The target is the transcriptional coactivator p15 (PC4) from Marinitoga, and the sequence used here may be a single domain of it. The site is a stretch of β-strands and their connecting loops, where aromatic side chains lie among acidic and basic ones.

Target sequence: MKEFDKNTREKVRIFIEEYAGKQLLHIRVFYQDLDGEWKPTKKGISLRLELAEKVLRGALDELKAGV

The binder is an antibody Fv, with a heavy and a light variable domain.

Starting design: VH: EVKLVESGGGLVQPGGSLSLSCAASGFTFKKYDMTWVRQPPGKALEWLALIRSKSKGETTEYSASVKGRFTISRDNSQSILYLQMNALRAEDSATYYCTRLFQKFQLSAYWGQGTTLTVSS VL: DIQMTQSPASLSVSVGETVTITCRATKNIGDDLAWYQQKQGRSPQLLVYAAEILVDGVPSRFSGSGSGTQFSLRINSLQSEDFGNYYCQHNHNKRITFGGGTKLEIK

Every structure and binding outcome described here is a computational prediction, and none comes from an assay. Numbering runs sequentially along each chain and follows no antibody scheme. Binder residues are labelled heavy or light, and unlabelled residues belong to the target. Each step modifies the parent, meaning the best design so far.

At the outset, heavy CDR-H3 lies along the strand from F15 to Y19. The light chain's CDR-L1 and CDR-L3 meet the stretch from D35 to K42, while its CDR-L2 and nearby framework reach Y19, K22 and H26.

The first step combines heavy F105I and Y110K with light Y49L and N91Q. In CDR-H3, heavy F105 rests against F15, E17, H26 and P40, while heavy Y110 lies on Y19 and hydrogen-bonds to E18 and the backbone of A20. Light Y49, in the framework, touches H26, and light N91, in CDR-L3, makes a backbone hydrogen bond to K39. Against the parent, this set is predicted to leave a poorer binder. The variant has no dependable modelled pose. Three aromatic rings leave the interface together, which may cost packing, but no single substitution can be blamed.

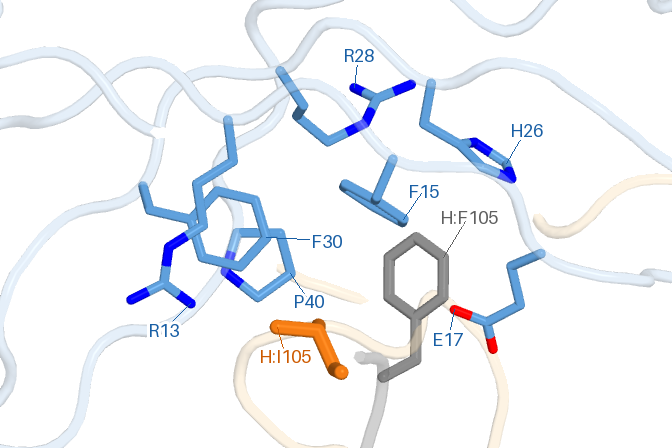
Heavy F105I near target F15, E17, H26 and P40, with the old side chain in gray, the new one in orange and the target's residues in blue. Each close-up shows one of several predicted models, with close polar atoms joined by dashes; the text goes by what most predictions agree on, which may be fewer bonds.

The next step pairs light D31H with light K94N. Light D31, in CDR-L1, hydrogen-bonds to the backbone at P40 and K42 and lies against T41 and K42, whereas light K94, in CDR-L3, only grazes E37. My read is that there is probably no real difference in affinity, and the parent stays. The histidine gives up the aspartate's contacts and merely brushes Y31, and the asparagine remains at the fringe of E37. The contacts do not explain why so much is shed at no apparent cost.

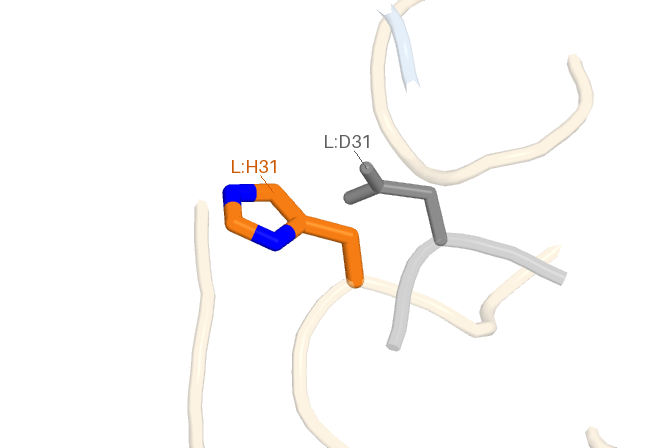
Light D31H, with the old binder laid onto the new pose and no target residue close enough to draw.

Heavy R100Y then comes with light Y49M, E52D and K94N. Apart from light Y49 on H26, these residues make only glancing contact: heavy R100 of CDR-H3 with E18, light E52 of CDR-L2 with K42, and light K94 with E37. The predicted binding outcome, relative to the parent, is a loss. The variant cannot be placed with confidence. Removing a positive charge near E18 or the ring beside H26 could each be responsible.

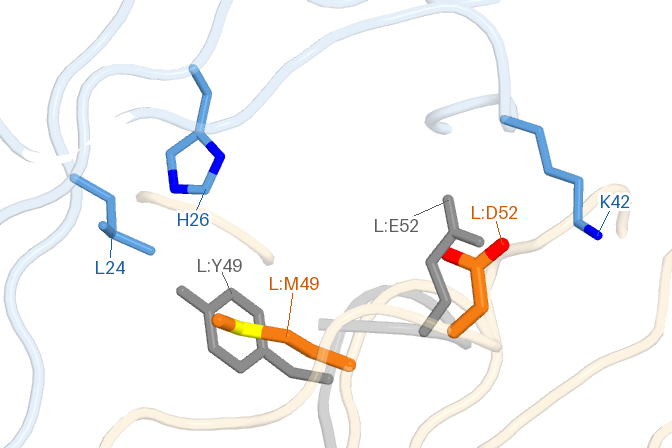
Light E52D and Y49M, laid onto the parent's pose, near target L24, H26 and K42.

Another step joins heavy Y110A to light D31E, D32A and I53R. Heavy Y110 engages E18 through A20, light D31 holds P40 through K42, and its neighbour light D32 touches P40. Light I53, in CDR-L2, skims H26, R28 and S46. Here the combination lowers predicted binding, and no reliable complex emerges. Alanine can supply neither the ring nor the hydroxyl of heavy Y110, and an arginine near R28 may be repelled, though these effects are not separated.

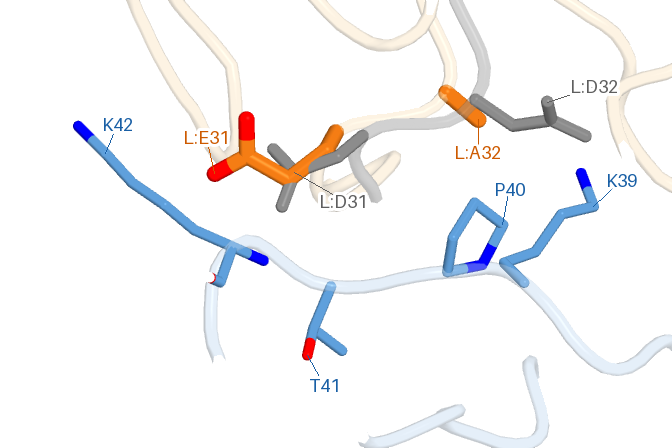
Light D31E and D32A beside target K39, P40, T41 and K42.

Heavy Y110K returns, now with light I53V. The tyrosine's partners are E18, Y19 and A20, and the isoleucine is at the margin of H26, R28 and S46. Compared with the parent, the pair is predicted to bind more weakly. Its pose is uncertain. Since the light substitution only trims a peripheral side chain, the tyrosine is the likelier cause: lysine might pair with E18, but it offers Y19 no flat face.

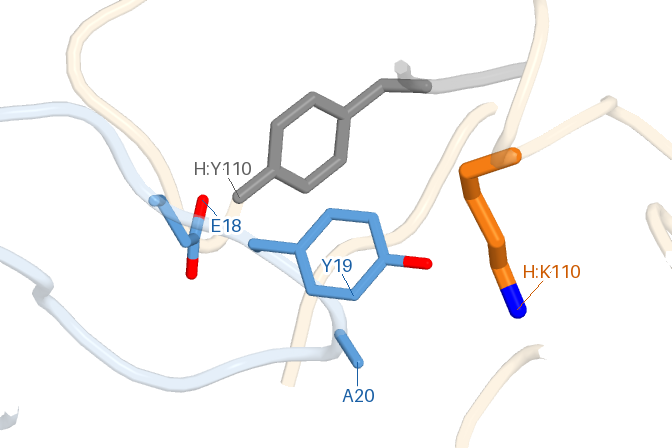
Heavy Y110K beside target E18, Y19 and A20.

Light N93S is tried alone. This CDR-L3 asparagine makes a backbone hydrogen bond to E37. My read is a probable loss in affinity. The model no longer settles on a pose, and the contacts do not say why, since serine could in principle make the same backbone bond. The residue may matter through the shape it gives the loop.

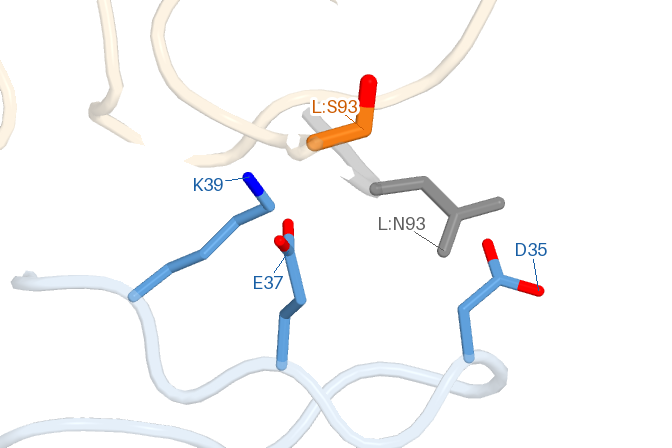
Light N93S, laid onto the parent's pose, near target D35, E37 and K39.

Heavy A109D changes a CDR-H3 alanine that sits against Y19. With the parent as the point of comparison, the computed outcome for binding is a loss. No trustworthy pose is available, but the substitution stands alone. It probably forces a carboxylate, which needs water or a polar partner, into the place of a methyl group against an aromatic ring, with acidic E18 nearby.

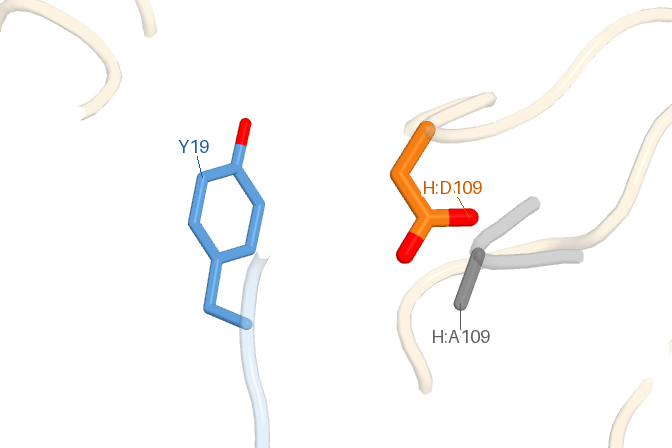
Heavy A109D next to target Y19.

Heavy F105I is next paired with heavy Y110T. The phenylalanine spans F15, E17, H26 and P40, and the tyrosine covers E18 through A20. Here the substitutions reduce predicted binding and leave the pose unresolved. Both new residues branch at the β-carbon, which may suit the loop poorly, and threonine is probably too short to stand in for tyrosine. Every variant lacking heavy Y110 has fared worse, although each carries other changes.

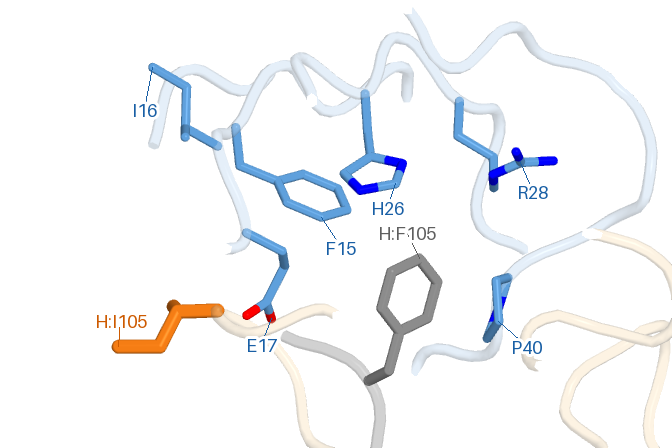
Heavy F105I, laid onto the parent's pose, near target F15, E17, H26, R28 and P40.

The following step makes heavy F102E and light Y49L. Heavy F102, in CDR-H3, lies across E17 and Y19, and light Y49 meets H26. Against the parent, these are predicted to give a weaker binder. No convincing arrangement is found. Glutamate would remove a ring from Y19 and bring negative charge toward E17. Light Y49 remains a suspect too, since all the variants replacing it have lost ground.

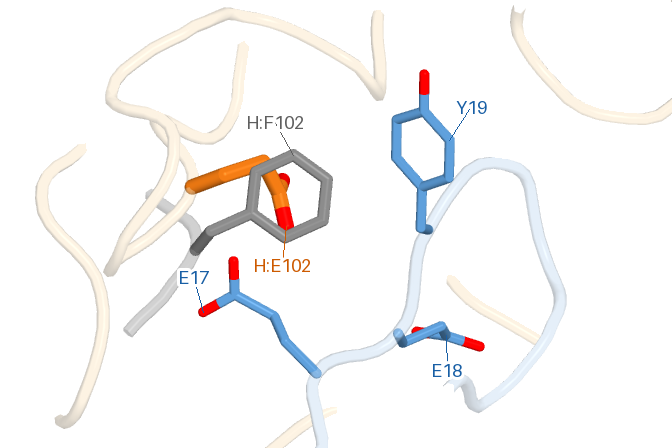
Heavy F102E beside target E17, E18 and Y19.

Light G30V is combined with light V55A. The glycine, in CDR-L1, has no lasting contact with the target, and the valine, in CDR-L2, touches Y19. My read is a probable gain in affinity, and this variant becomes the parent. Light V30 now nestles against Y31 and K39, while light A55 still reaches Y19. Heavy F105 and light I53 also come to rest on R28. The new nonpolar contact at light position 30 is the likeliest source of the gain, though neither substitution is tested alone.

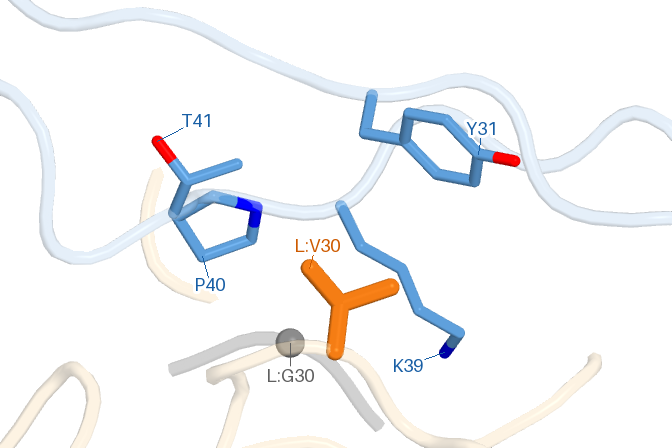
Light G30V near target Y31, K39, P40 and T41.

Heavy R100D reverses the charge of an arginine that, in this parent, forms a salt bridge with E18. The predicted result for binding is a large loss. The variant yields no credible pose. An attraction to E18 presumably turns into repulsion, a reading that also fits the poorer showing of the earlier set in which tyrosine replaces this arginine.

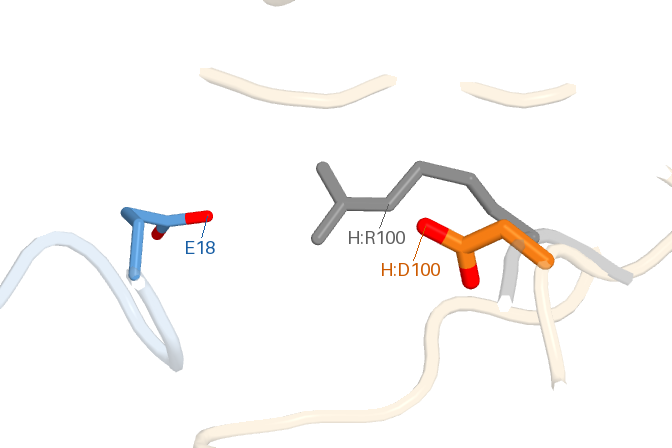
Heavy R100D, laid onto the parent's pose, near target E18.

Heavy K104Y alters a CDR-H3 lysine that lies against M1 and F15 and makes a backbone hydrogen bond to E17. Here the substitution raises predicted binding, and it is carried forward. Tyrosine keeps the same partners and the same backbone bond. Methionine and phenylalanine present a nonpolar surface, which a broad ring probably covers better than a flexible, charged chain.

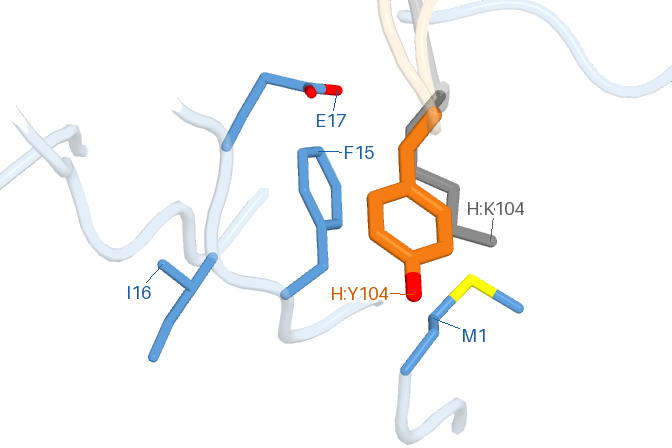
Heavy K104Y beside target M1, F15, I16 and E17.

Light A50T enlarges a CDR-L2 residue that just reaches T41 and K42. Against the parent, it is predicted to make a better binder, and the variant takes over as parent. The threonine fits against P40 and T41, and heavy F105 gains a backbone hydrogen bond to E17. The extra bulk plausibly fills a small gap and helps seat the Fv.

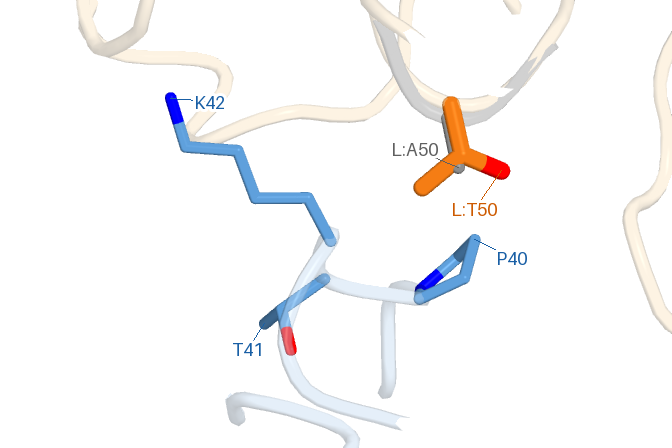
Light A50T near target P40, T41 and K42.

The next step combines heavy F105L with light D32S, N93G and T50A, which restores the alanine. Heavy F105 contacts F15, E17, H26, R28 and P40, with its backbone bonded to E17. Light D32 touches P40 and forms a salt bridge with K39, light N93 has its backbone bond to E37, and light T50 meets P40 and T41. My read is that affinity probably rises, and all four substitutions pass into the new parent.

Heavy L105 retains F15, P40 and the bond to E17 but lets go of H26 and R28. Light S32 hydrogen-bonds to Y31, light G93 makes backbone bonds to D33 and K39, and light A50 touches T41. Elsewhere, heavy R52 gains a salt bridge with E37, and heavy Q106 lies against K39 and bonds to the backbone of W38. Light L46 and A55 leave Y19, and light D56 loses its packing against K22.

The Fv appears to have shifted its seat, so no one substitution earns the credit. Heavy position 105 evidently need not be aromatic in this setting. Glycine and asparagine both adopt backbone angles less favorable for serine, which might reconcile this result with light N93S.

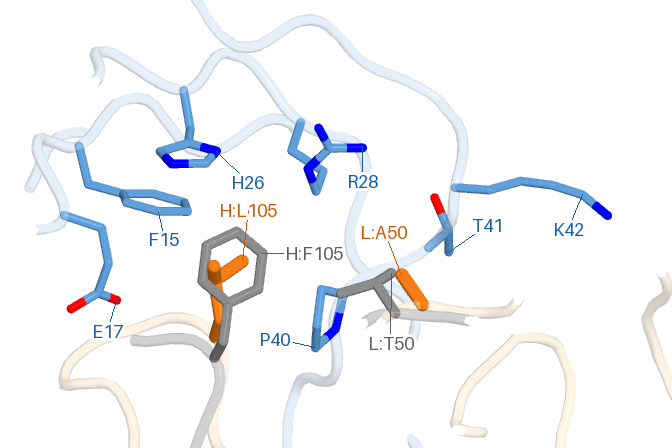
Heavy F105L and light T50A, with target F15, E17, H26, R28, P40, T41 and K42.

Light I53L swaps a CDR-L2 isoleucine, now resting on R28 and K42, for its isomer. The computed outcome for binding is a wash, and the parent is kept. Leucine makes only faint contact with R28, T41 and K42, which suggests that the exact fit here contributes little.

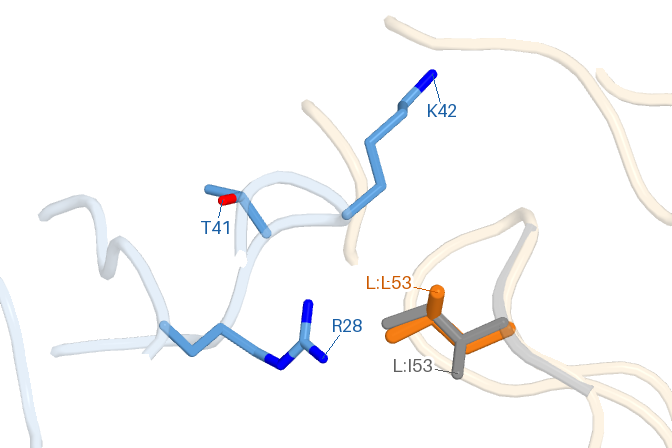
Light I53L near target R28, T41 and K42.

The best design overall therefore carries heavy K104Y and F105L with light G30V, D32S, V55A and N93G. It is predicted to bind far better than the starting design, and its interface is modelled with confidence.

Final design: VH: EVKLVESGGGLVQPGGSLSLSCAASGFTFKKYDMTWVRQPPGKALEWLALIRSKSKGETTEYSASVKGRFTISRDNSQSILYLQMNALRAEDSATYYCTRLFQYLQLSAYWGQGTTLTVSS VL: DIQMTQSPASLSVSVGETVTITCRATKNIVDSLAWYQQKQGRSPQLLVYAAEILADGVPSRFSGSGSGTQFSLRINSLQSEDFGNYYCQHNHGKRITFGGGTKLEIK

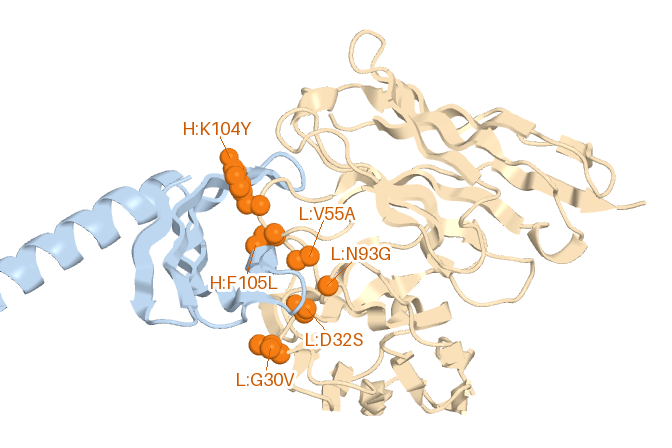
The whole final complex, with the target in pale blue, the binder in pale orange and the side chains that differ from the start as orange spheres.

The predictions favor a binder whose CDR-H3 bonds to E17 through the backbone of heavy positions 103 to 105 and covers the nonpolar groups on either side. Over M1 and F15 they prefer tyrosine to lysine at heavy 104, with phenylalanine or leucine at heavy 105 spanning F15 and P40. Around Y19 they favor a small, uncharged residue at heavy 109 and, on evidence from combined substitutions only, aromatic rings at heavy 102 and 110 and at light 49 near H26. E18 is best met by a positive charge at heavy 100.

On the light chain, the favored arrangement sets valine at 30 and serine at 32 against Y31, with glycine at 93 bonding through its backbone to D33 and K39, though each arrives with other changes. Light 50 suits a small residue, with threonine beneficial in one setting and alanine present in the best design. Light 31, 53 and 94 tolerate some variation. The predictions disfavor serine at light 93 and, above all, acidic side chains facing the E17 to Y19 strand.